# Shaping a minibinder for an FmdB zinc ribbon protein

The surface this binder covers is made mostly of loops, with a little strand alongside. One part offers hydrophobic side chains and exposed backbone, while another is rich in arginine, lysine and histidine. It belongs to a bacterial protein annotated as regulatory protein FmdB zinc ribbon domain-containing protein.

Target sequence: MTTPYHLSYACTECRKSFKRHVNLMEEIPKELSCPDCGKPAINLGRHFKPPKKSDKKQWEKIKFLIDNGFRFQKIRTGSGHHETIPYPETLEEAKEFVEKNKQYAKS

The starting design is a helical minibinder of 76 residues: QNRRERRRFRRMVDALMFAVESDGWFDDPEYRAKLVRMASELSPESRAQVRRMAQNAIDIEDPDAGELVIAALDAA

Computed backbone of the complex, before any changes:
């Protein structure tokens, strides 16, 4: 029996996230309805840590990444897939990151 | 009967979770061949469930680890 995952769903409209326990053996929603506004909250995985609501620049970065197919999935590179690409710290870095890593974008 | 199948299923799930949680040896052909052999021993129902779990990994957490397992299922 698999261990349930505790996944973060982020609403970029409200600049908040909430967690849900999921079972890996079941269909896992890529999005849920935000409890505050009803718009989609996007599954960003188990390691996502939301920035403060007041940090609008960080939330703009997160929205930009999501809109371009990056939901904080692990991106492996290098010989043997031993290395990972870290996610950008700023919106400006995120713009370059998306261009350089288009092959890893999710639909 | 079902006990042996549950062990095979668990082994394959553990392989997926190991790949997700570690750096893995995705380029190692012997490791990939081992995964194919493990997948070939699973029932159709267990293969479908492992595929669903691997797809969840692709969609959410670690596409390469999920794809490794999908490739093994496809080759089996």
């Amino acid at each position: 029996m698999t261990t349930p995952y505790h996944l973060s769903y982020a609403c970029t409209e409200c600049r908040k996230s909430f967690k849900r326990h999921v079972n890996l053996m079941e269909e896992i929603p890529k999005e849920l309805s935000c409890p505050d506004c009803g718009k989609p909250a996007i599954n960003l995985g188990r390691h996502f840590k939301p920035p403060k609501k007041s940090d609008k620049k960080q939330w703009e970065k997160i929205k930009f990444l999501i809109d371009n197919g990056f939901r904080f999935q692990k991106i492996r590179t290098g010989s043997g897939h031993h290395e990972t690409i870290p996610y950008p710290e700023t919106l400006e870095e995120a713009k370059e990151f998306v261009e350089k890593n288009k092959q890893y974008a999710k639909s | 009967q079902n006990r042996r199948e549950r062990r095979r299923f668990r082994r394959m799930v553990d392989a997926l979770m190991f790949a997700v949680e570690s750096d893995g040896w995705f380029d190692d052909p012997e490791y990939r061949a081992k995964l194919v052999r493990m997948a070939s021993e699973l029932s159709p129902e267990s293969r479908a469930q492992v595929r669903r779990m691997a797809q969840n990994a692709i969609d959410i957490e670690d596409p390469d680890a999920g794809e490794l397992v999908i490739a093994a299922l496809d080759a089996a």

All structures and binding outcomes here are computed, and none is measured. Each step makes one change to the working design, meaning the best binder so far, and only improvements carry forward.

## Step 1: Asp64 to Gln

Asp64, in the binder's fourth helix, rests against target Arg76. After the change to Gln, predicted binding remains comparable.

Gln64 keeps that contact and adds a hydrogen bond to the arginine's backbone. The bond may simply offset the loss of a negative charge beside a positive one. Asp64 stays.

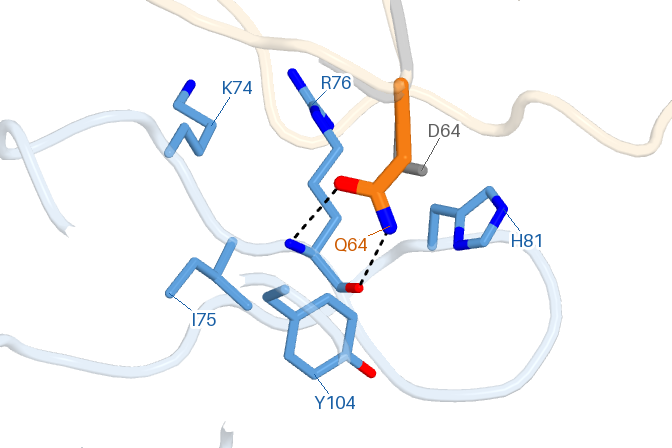
Asp64 to Gln, with the old side chain in gray, the new one in orange, and target residues including Arg76 and His81 in blue. Here and below, any dashes link polar atoms that lie close in one sampled model; only those that persist from model to model count as bonds in the text.

## Step 2: Asp62 to Ile

Asp62, in the loop before helix 4, forms salt bridges with target Lys74 and Arg76. The binder bearing Ile here is predicted to stick worse than the working design.

No reliable bound arrangement emerges, so the new contacts are unknown. A likely cause is that a hydrocarbon side chain cannot pair with either positive charge. We keep Asp62.

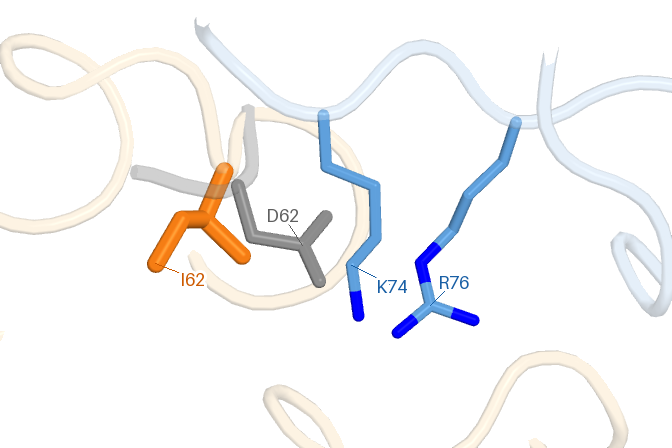
Asp62 to Ile, overlaid on the earlier design's pose beside target Lys74 and Arg76.

## Step 3: Gly24 to Thr

Gly24, in the loop after helix 1, hydrogen-bonds through its backbone to target His82. Modeling suggests that with Thr here, the binder retains its affinity.

Thr24 only grazes His82, but neighboring binder Asp23 gains a backbone bond to it and a salt bridge with target Arg76. The loop seems to compensate by redistributing its contacts. Gly24 remains.

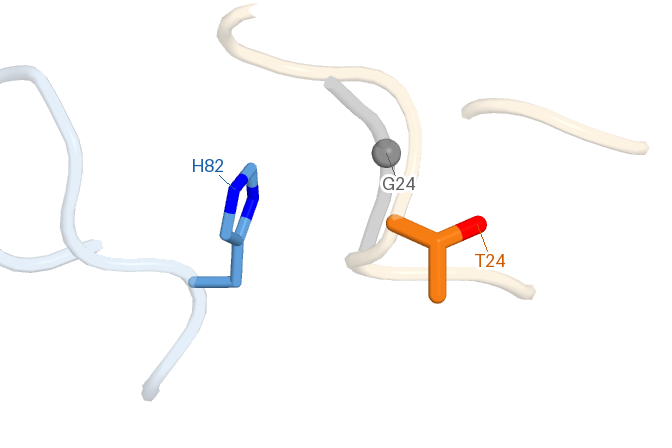
Gly24 to Thr, shown with target His82.

## Step 4: Asp27 to His

In the same loop, Asp27 lies against target Gly80 and hydrogen-bonds to its backbone. If we introduce His, the prediction is steady binding.

His27 still touches Gly80 but loses the bond, while binder Ile60 picks up target Leu7. The bond probably contributes little, and the working design is unchanged.

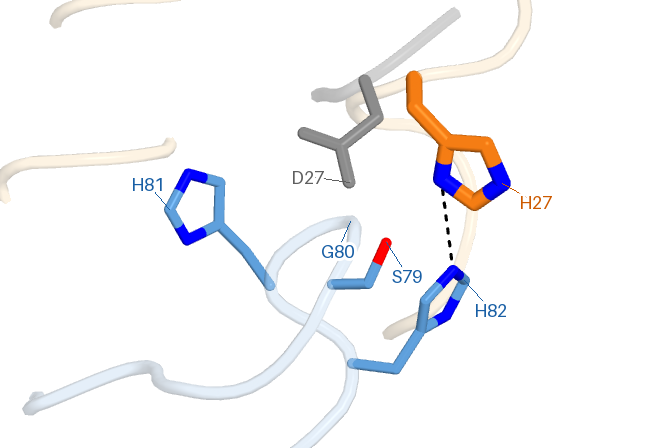
Asp27 to His beside the target stretch from Ser79 to His82.

## Step 5: Phe9 to Met

Phe9, in helix 1, leans on target Met25. After the change to Met, predicted binding improves.

Met9 touches both Met25 and Met1 of the target, and binder Arg10 also reaches Met1. A flexible chain may settle between the two methionines more easily than a rigid ring. The gain comes even though binder Met17 leaves target Leu24 and Asp62 loses its salt bridge to target Lys74. Met9 joins the working design.

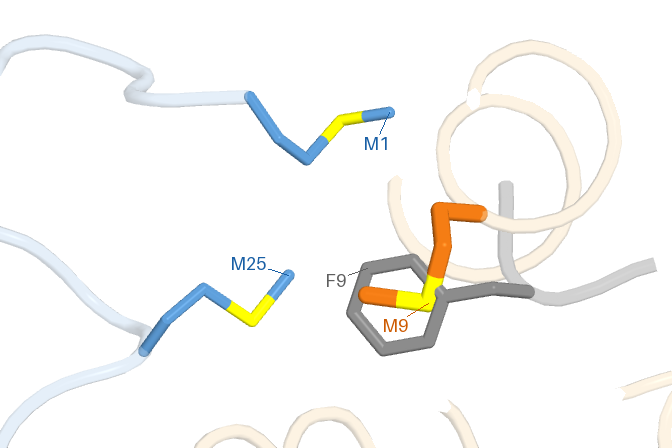
Phe9 to Met with target Met1 and Met25.

## Step 6: Trp25 to Asn

The binder's loop residue Trp25 only brushes target Gly80. With Asn in its place, the binder is expected to stick better than the working design.

Asn25 rests on target His82, and binder Phe26 gains a backbone-to-backbone hydrogen bond with Gly80, though Arg10 lets go of target Met1. Removing a bulky, underused ring may help the two loops fit together. Asn25 carries forward.

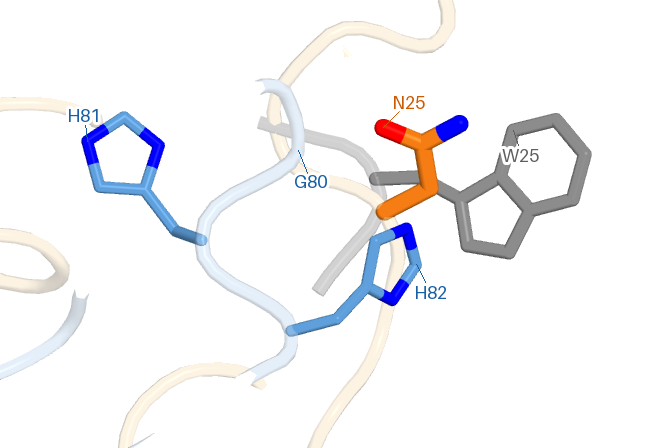
Trp25 to Asn near target Gly80, His81 and His82.

## Step 7: Ile58 to Glu

Ile58, in helix 3, uses its backbone to hydrogen-bond with target Lys106. Modeling suggests that on changing it to Glu, the binder loses affinity.

The backbone bond survives, but the new acid forms no salt bridge with the lysine. Elsewhere, binder Arg52 slips off target Met25. These contacts do not clearly explain the loss. Ile58 stays.

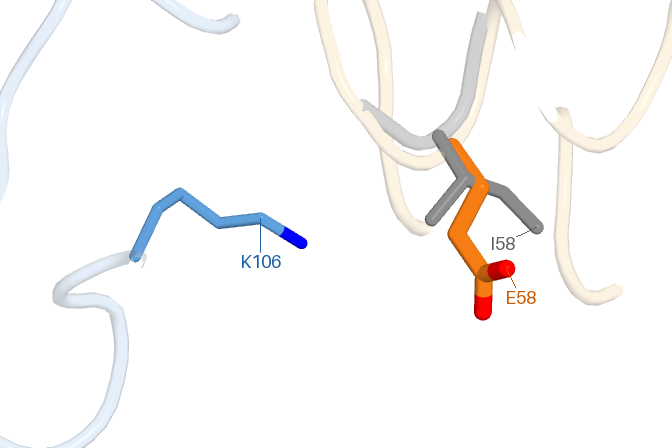
Ile58 to Glu beside target Lys106.

## Step 8: Arg52 to Asn

Arg52, also in helix 3, lies along target Met25 and Glu26. If we shorten it to Asn, computed binding holds steady.

Asn52 hardly reaches target Leu24 and Met25, while binder Asn56 adds a hydrogen bond to the backbone of target Ile28. Either the arginine's packing is dispensable or the new bond makes up for it. We keep Arg52.

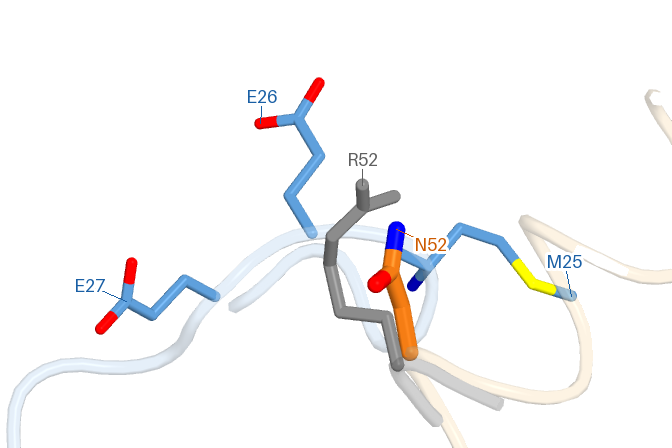
Arg52 to Asn with target Met25, Glu26 and Glu27.

## Step 9: Ala19 to Tyr

Ala19, in helix 1, makes a backbone hydrogen bond to target Arg76. After the change to Tyr, predicted binding deteriorates.

Tyr19 has no lasting contact with the target, so even the backbone bond is gone. The large ring may disturb the close approach that a methyl group allows. Ala19 remains.

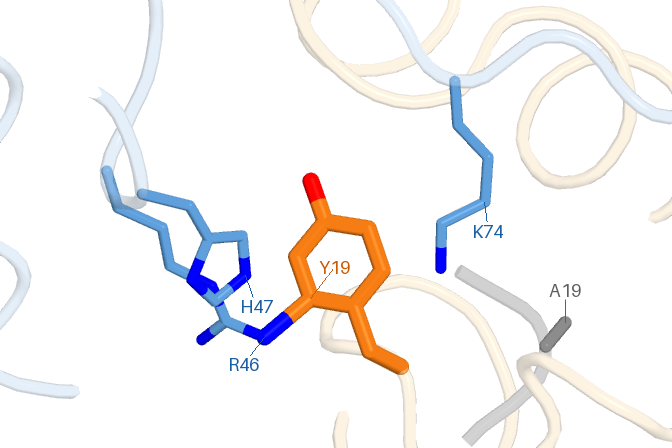
Ala19 to Tyr, with the old binder overlaid on the new pose near target Arg46, His47 and Lys74.

## Step 10: Asn25 to Tyr

Binder Asn25, adopted in step 6, touches target His82. The binder bearing Tyr here is predicted to stick as well as the working design.

Tyr25 finds no consistent partner, and Phe26 loses its bond to target Gly80. Meanwhile, binder Val20 and Asp64 gain hydrogen bonds to target Arg76 and His81, respectively. Since Tyr matches Asn, the earlier gain may owe more to removing Trp than to any particular Asn contact. Asn25 stays.

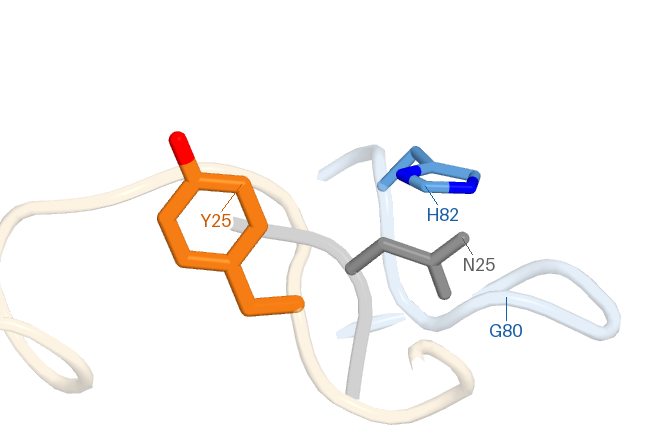
Asn25 to Tyr, shown with target Gly80 and His82.

## Step 11: Pro63 to Gln

Pro63 opens helix 4 and, in the starting design, sits against target Gln73. Modeling suggests that with Gln here, the binder loses a great deal of affinity.

The variant cannot be placed on the target with confidence. Proline restricts the backbone, so it plausibly holds the turn that presents binder Glu61 and Asp62 to the target's positive charges. Pro63 is retained.

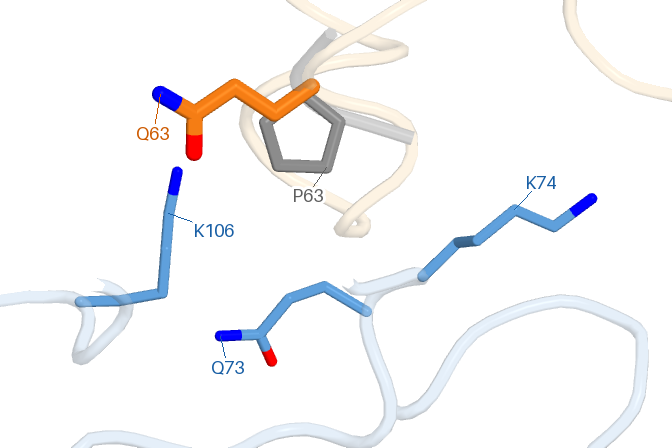
Pro63 to Gln, overlaid on the earlier design's pose with target Gln73, Lys74 and Lys106.

## Step 12: Asp27 to Ala

In the working design, Asp27 still rests on target Gly80. If we trim it to Ala, we see steady binding in the prediction.

Ala27 only skims target Ser79 and Gly80. With both His and Ala tolerated, this loop position appears to need neither a negative charge nor a particular size. Asp27 stays.

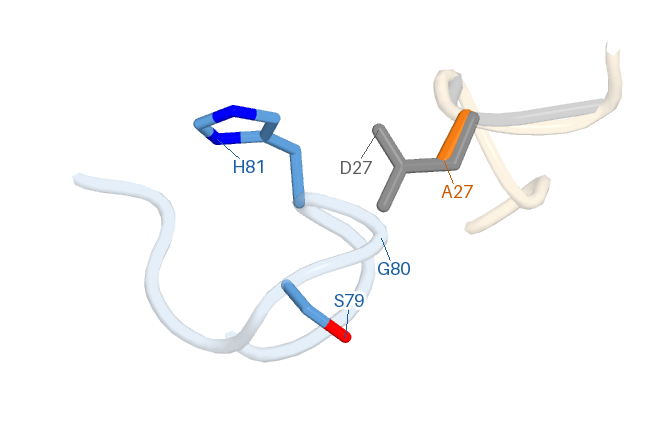
Asp27 to Ala near target Ser79, Gly80 and His81.

## Step 13: Ile58 to Thr

Ile58, with its backbone bond to target Lys106, now changes to the smaller Thr. Predicted binding deteriorates.

Thr58 makes only glancing contact with Lys106, and binder Arg52 leaves target Met25 and Glu26. Both Glu and Thr are more polar than Ile, so a hydrophobic side chain may help position helix 3, although the contacts do not establish this. We keep Ile58.

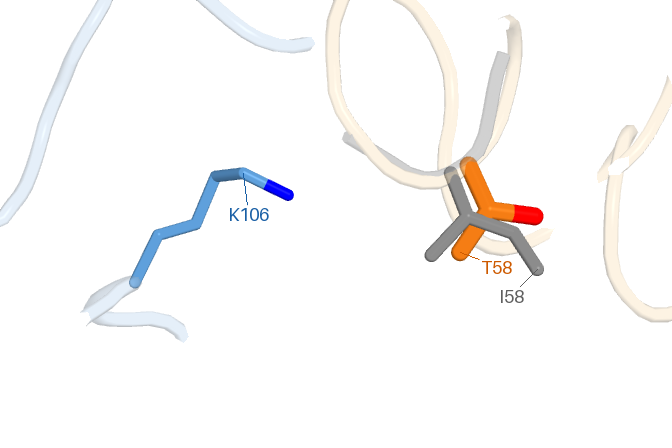
Ile58 to Thr beside target Lys106.

## Step 14: Asp62 to Glu

Asp62 now touches target Lys74 and Arg76, forming a salt bridge with the latter. The binder bearing Glu here is expected to stick far worse than the working design.

As with Ile, there is no trustworthy bound structure to inspect. Glu keeps the charge and adds just one methylene group, so charge alone seems insufficient. The loop probably depends on the short reach and geometry of Asp, which stays.

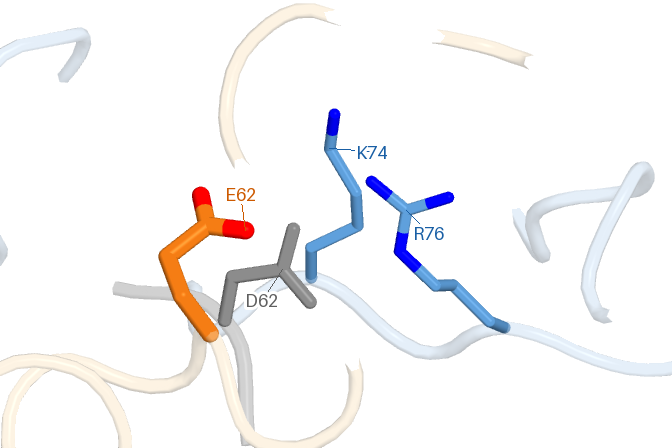
Asp62 to Glu, overlaid on the earlier design's pose beside target Lys74 and Arg76.

## Step 15: Ala57 to Ile

Ala57, in helix 3, has no persistent contact with the target. Modeling suggests that on changing it to Ile, the binder gains a great deal of affinity.

Ile57 nestles against target Tyr5 and Leu24, apparently filling hydrophobic space that alanine cannot reach. Binder Glu61 also gains a hydrogen bond to Tyr5, Val20 a backbone bond to target Arg76, and Gln49 a contact with target Met25. Binder Met9 and Asp62 give up some packing, but the interface as a whole seems better seated. Ile57 joins the working design.

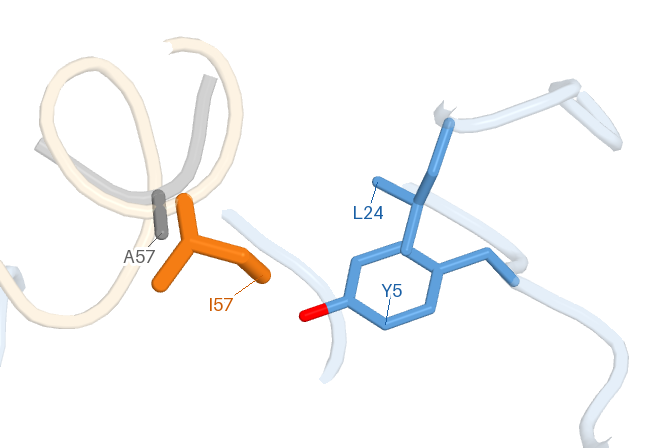
Ala57 to Ile with target Tyr5 and Leu24.

## Step 16: Asp14 to Met

Asp14, in helix 1, has no regular partner on the target. If we introduce Met, the prediction is steady binding.

Met14 finds no partner either. Extra hydrophobic surface presumably helps only where the target offers something to pack against. Asp14 remains.

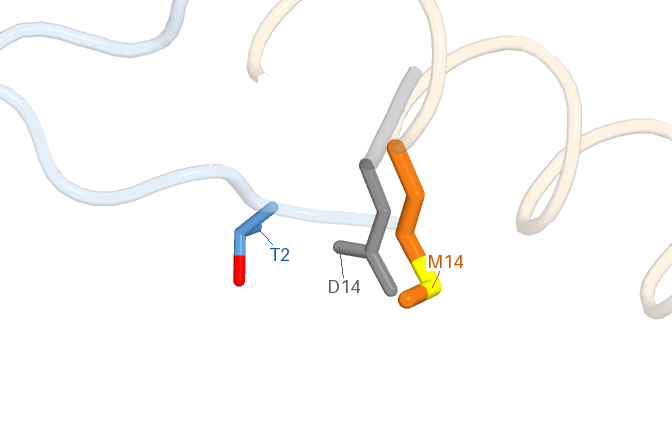
Asp14 to Met, shown with target Thr2.

## Step 17: Met53 to Phe

Met53, in helix 3, presses against target Leu24 and Met25. After the change to Phe, computed binding remains comparable.

The ring covers the same residues, suggesting that either hydrophobic shape serves. However, binder Met17 and Ile57 lose touch with target Tyr5, and Gln49 with target Met25, which may cancel any benefit of the added bulk. Met53 stays.

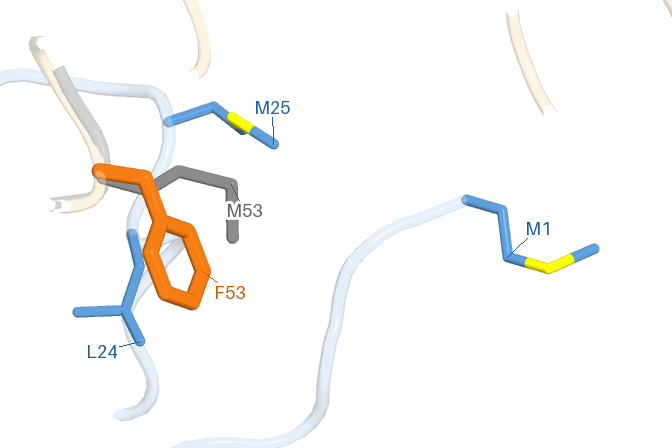
Met53 to Phe near target Met1, Leu24 and Met25.

## Step 18: Glu61 to Trp

Glu61, at the end of helix 3, forms a salt bridge with target Arg46, hydrogen bonds with Tyr5 and His47, and a backbone bond with Lys74. The binder bearing Trp here is predicted to stick far worse than the working design.

Trp61 keeps the backbone bond and touches target Leu7, Leu24 and Arg46, but the polar side-chain network disappears. Binder Ile57 also loses target Tyr5 and Leu24. The ring's packing apparently cannot repay those losses, so we keep Glu61.

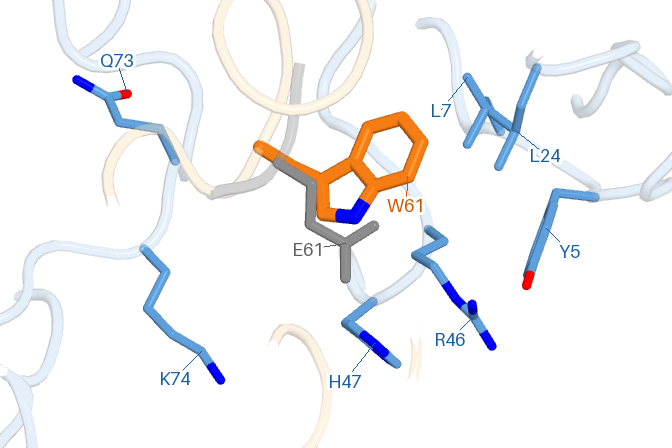
Glu61 to Trp among target residues including Tyr5, Leu7, Leu24, Arg46 and His47.

## Step 19: Val20 to Trp

Val20, in helix 1, hydrogen-bonds through its backbone to target Lys74 and Arg76. Modeling suggests that with Trp here, the binder's affinity falls sharply.

Trp20 reaches target Tyr5, Leu24 and Arg46 but loses the Arg76 bond. Binder Ile57 comes away from Tyr5 and Leu24, and Ile60 from target Leu7. The ring probably competes for space that helix 3 already fills well. Val20 stays.

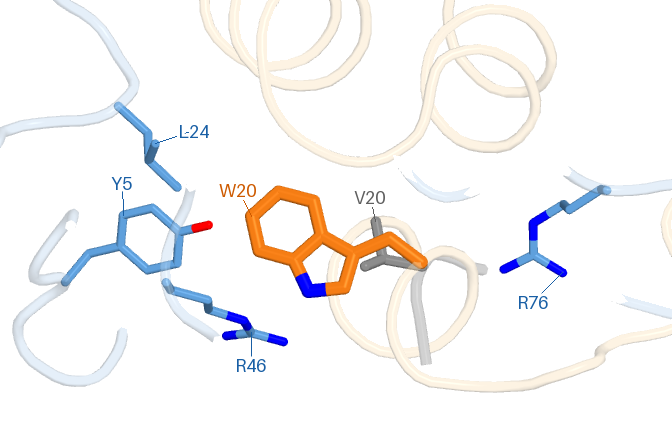
Val20 to Trp with target Tyr5, Leu24, Arg46 and Arg76.

## What this target wants from a binder

The best design in the series combines Phe9 to Met, Trp25 to Asn and Ala57 to Ile, and it is predicted to bind far better than the start.

Final sequence: QNRRERRRMRRMVDALMFAVESDGNFDDPEYRAKLVRMASELSPESRAQVRRMAQNIIDIEDPDAGELVIAALDAA

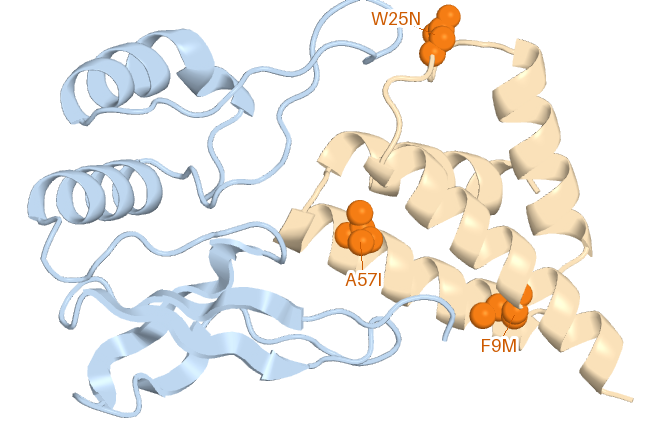
The final complex, with the target in pale blue, the binder in pale orange, and side chains that differ from the start as orange spheres.

The predictions favor well-fitted hydrophobic side chains against target Tyr5, Leu24 and Met25. Ile at binder position 57 brings the largest gain, position 53 accepts Met or Phe, and position 9 does better with Met than Phe.

Against the target's basic surface, they favor precisely placed acids. Binder Glu61 links target Tyr5, Arg46 and His47, while Asp62 pairs with target Arg76, a role that even Glu does not appear to fill. Pro63 and Ile58 are worth keeping too, possibly because they support this geometry.

Binder Ala19 and Val20 grip the target through their backbones, and the predictions favor keeping their side chains small. Large aromatic rings at positions 19, 20 and 61 are best avoided, as is Trp at 25, where Asn or Tyr serves. Positions 14, 24, 27, 52 and 64 tolerate the changes tried. Overall, the predictions favor adding bulk where it reaches unused hydrophobic surface and leaves the neighboring polar contacts intact.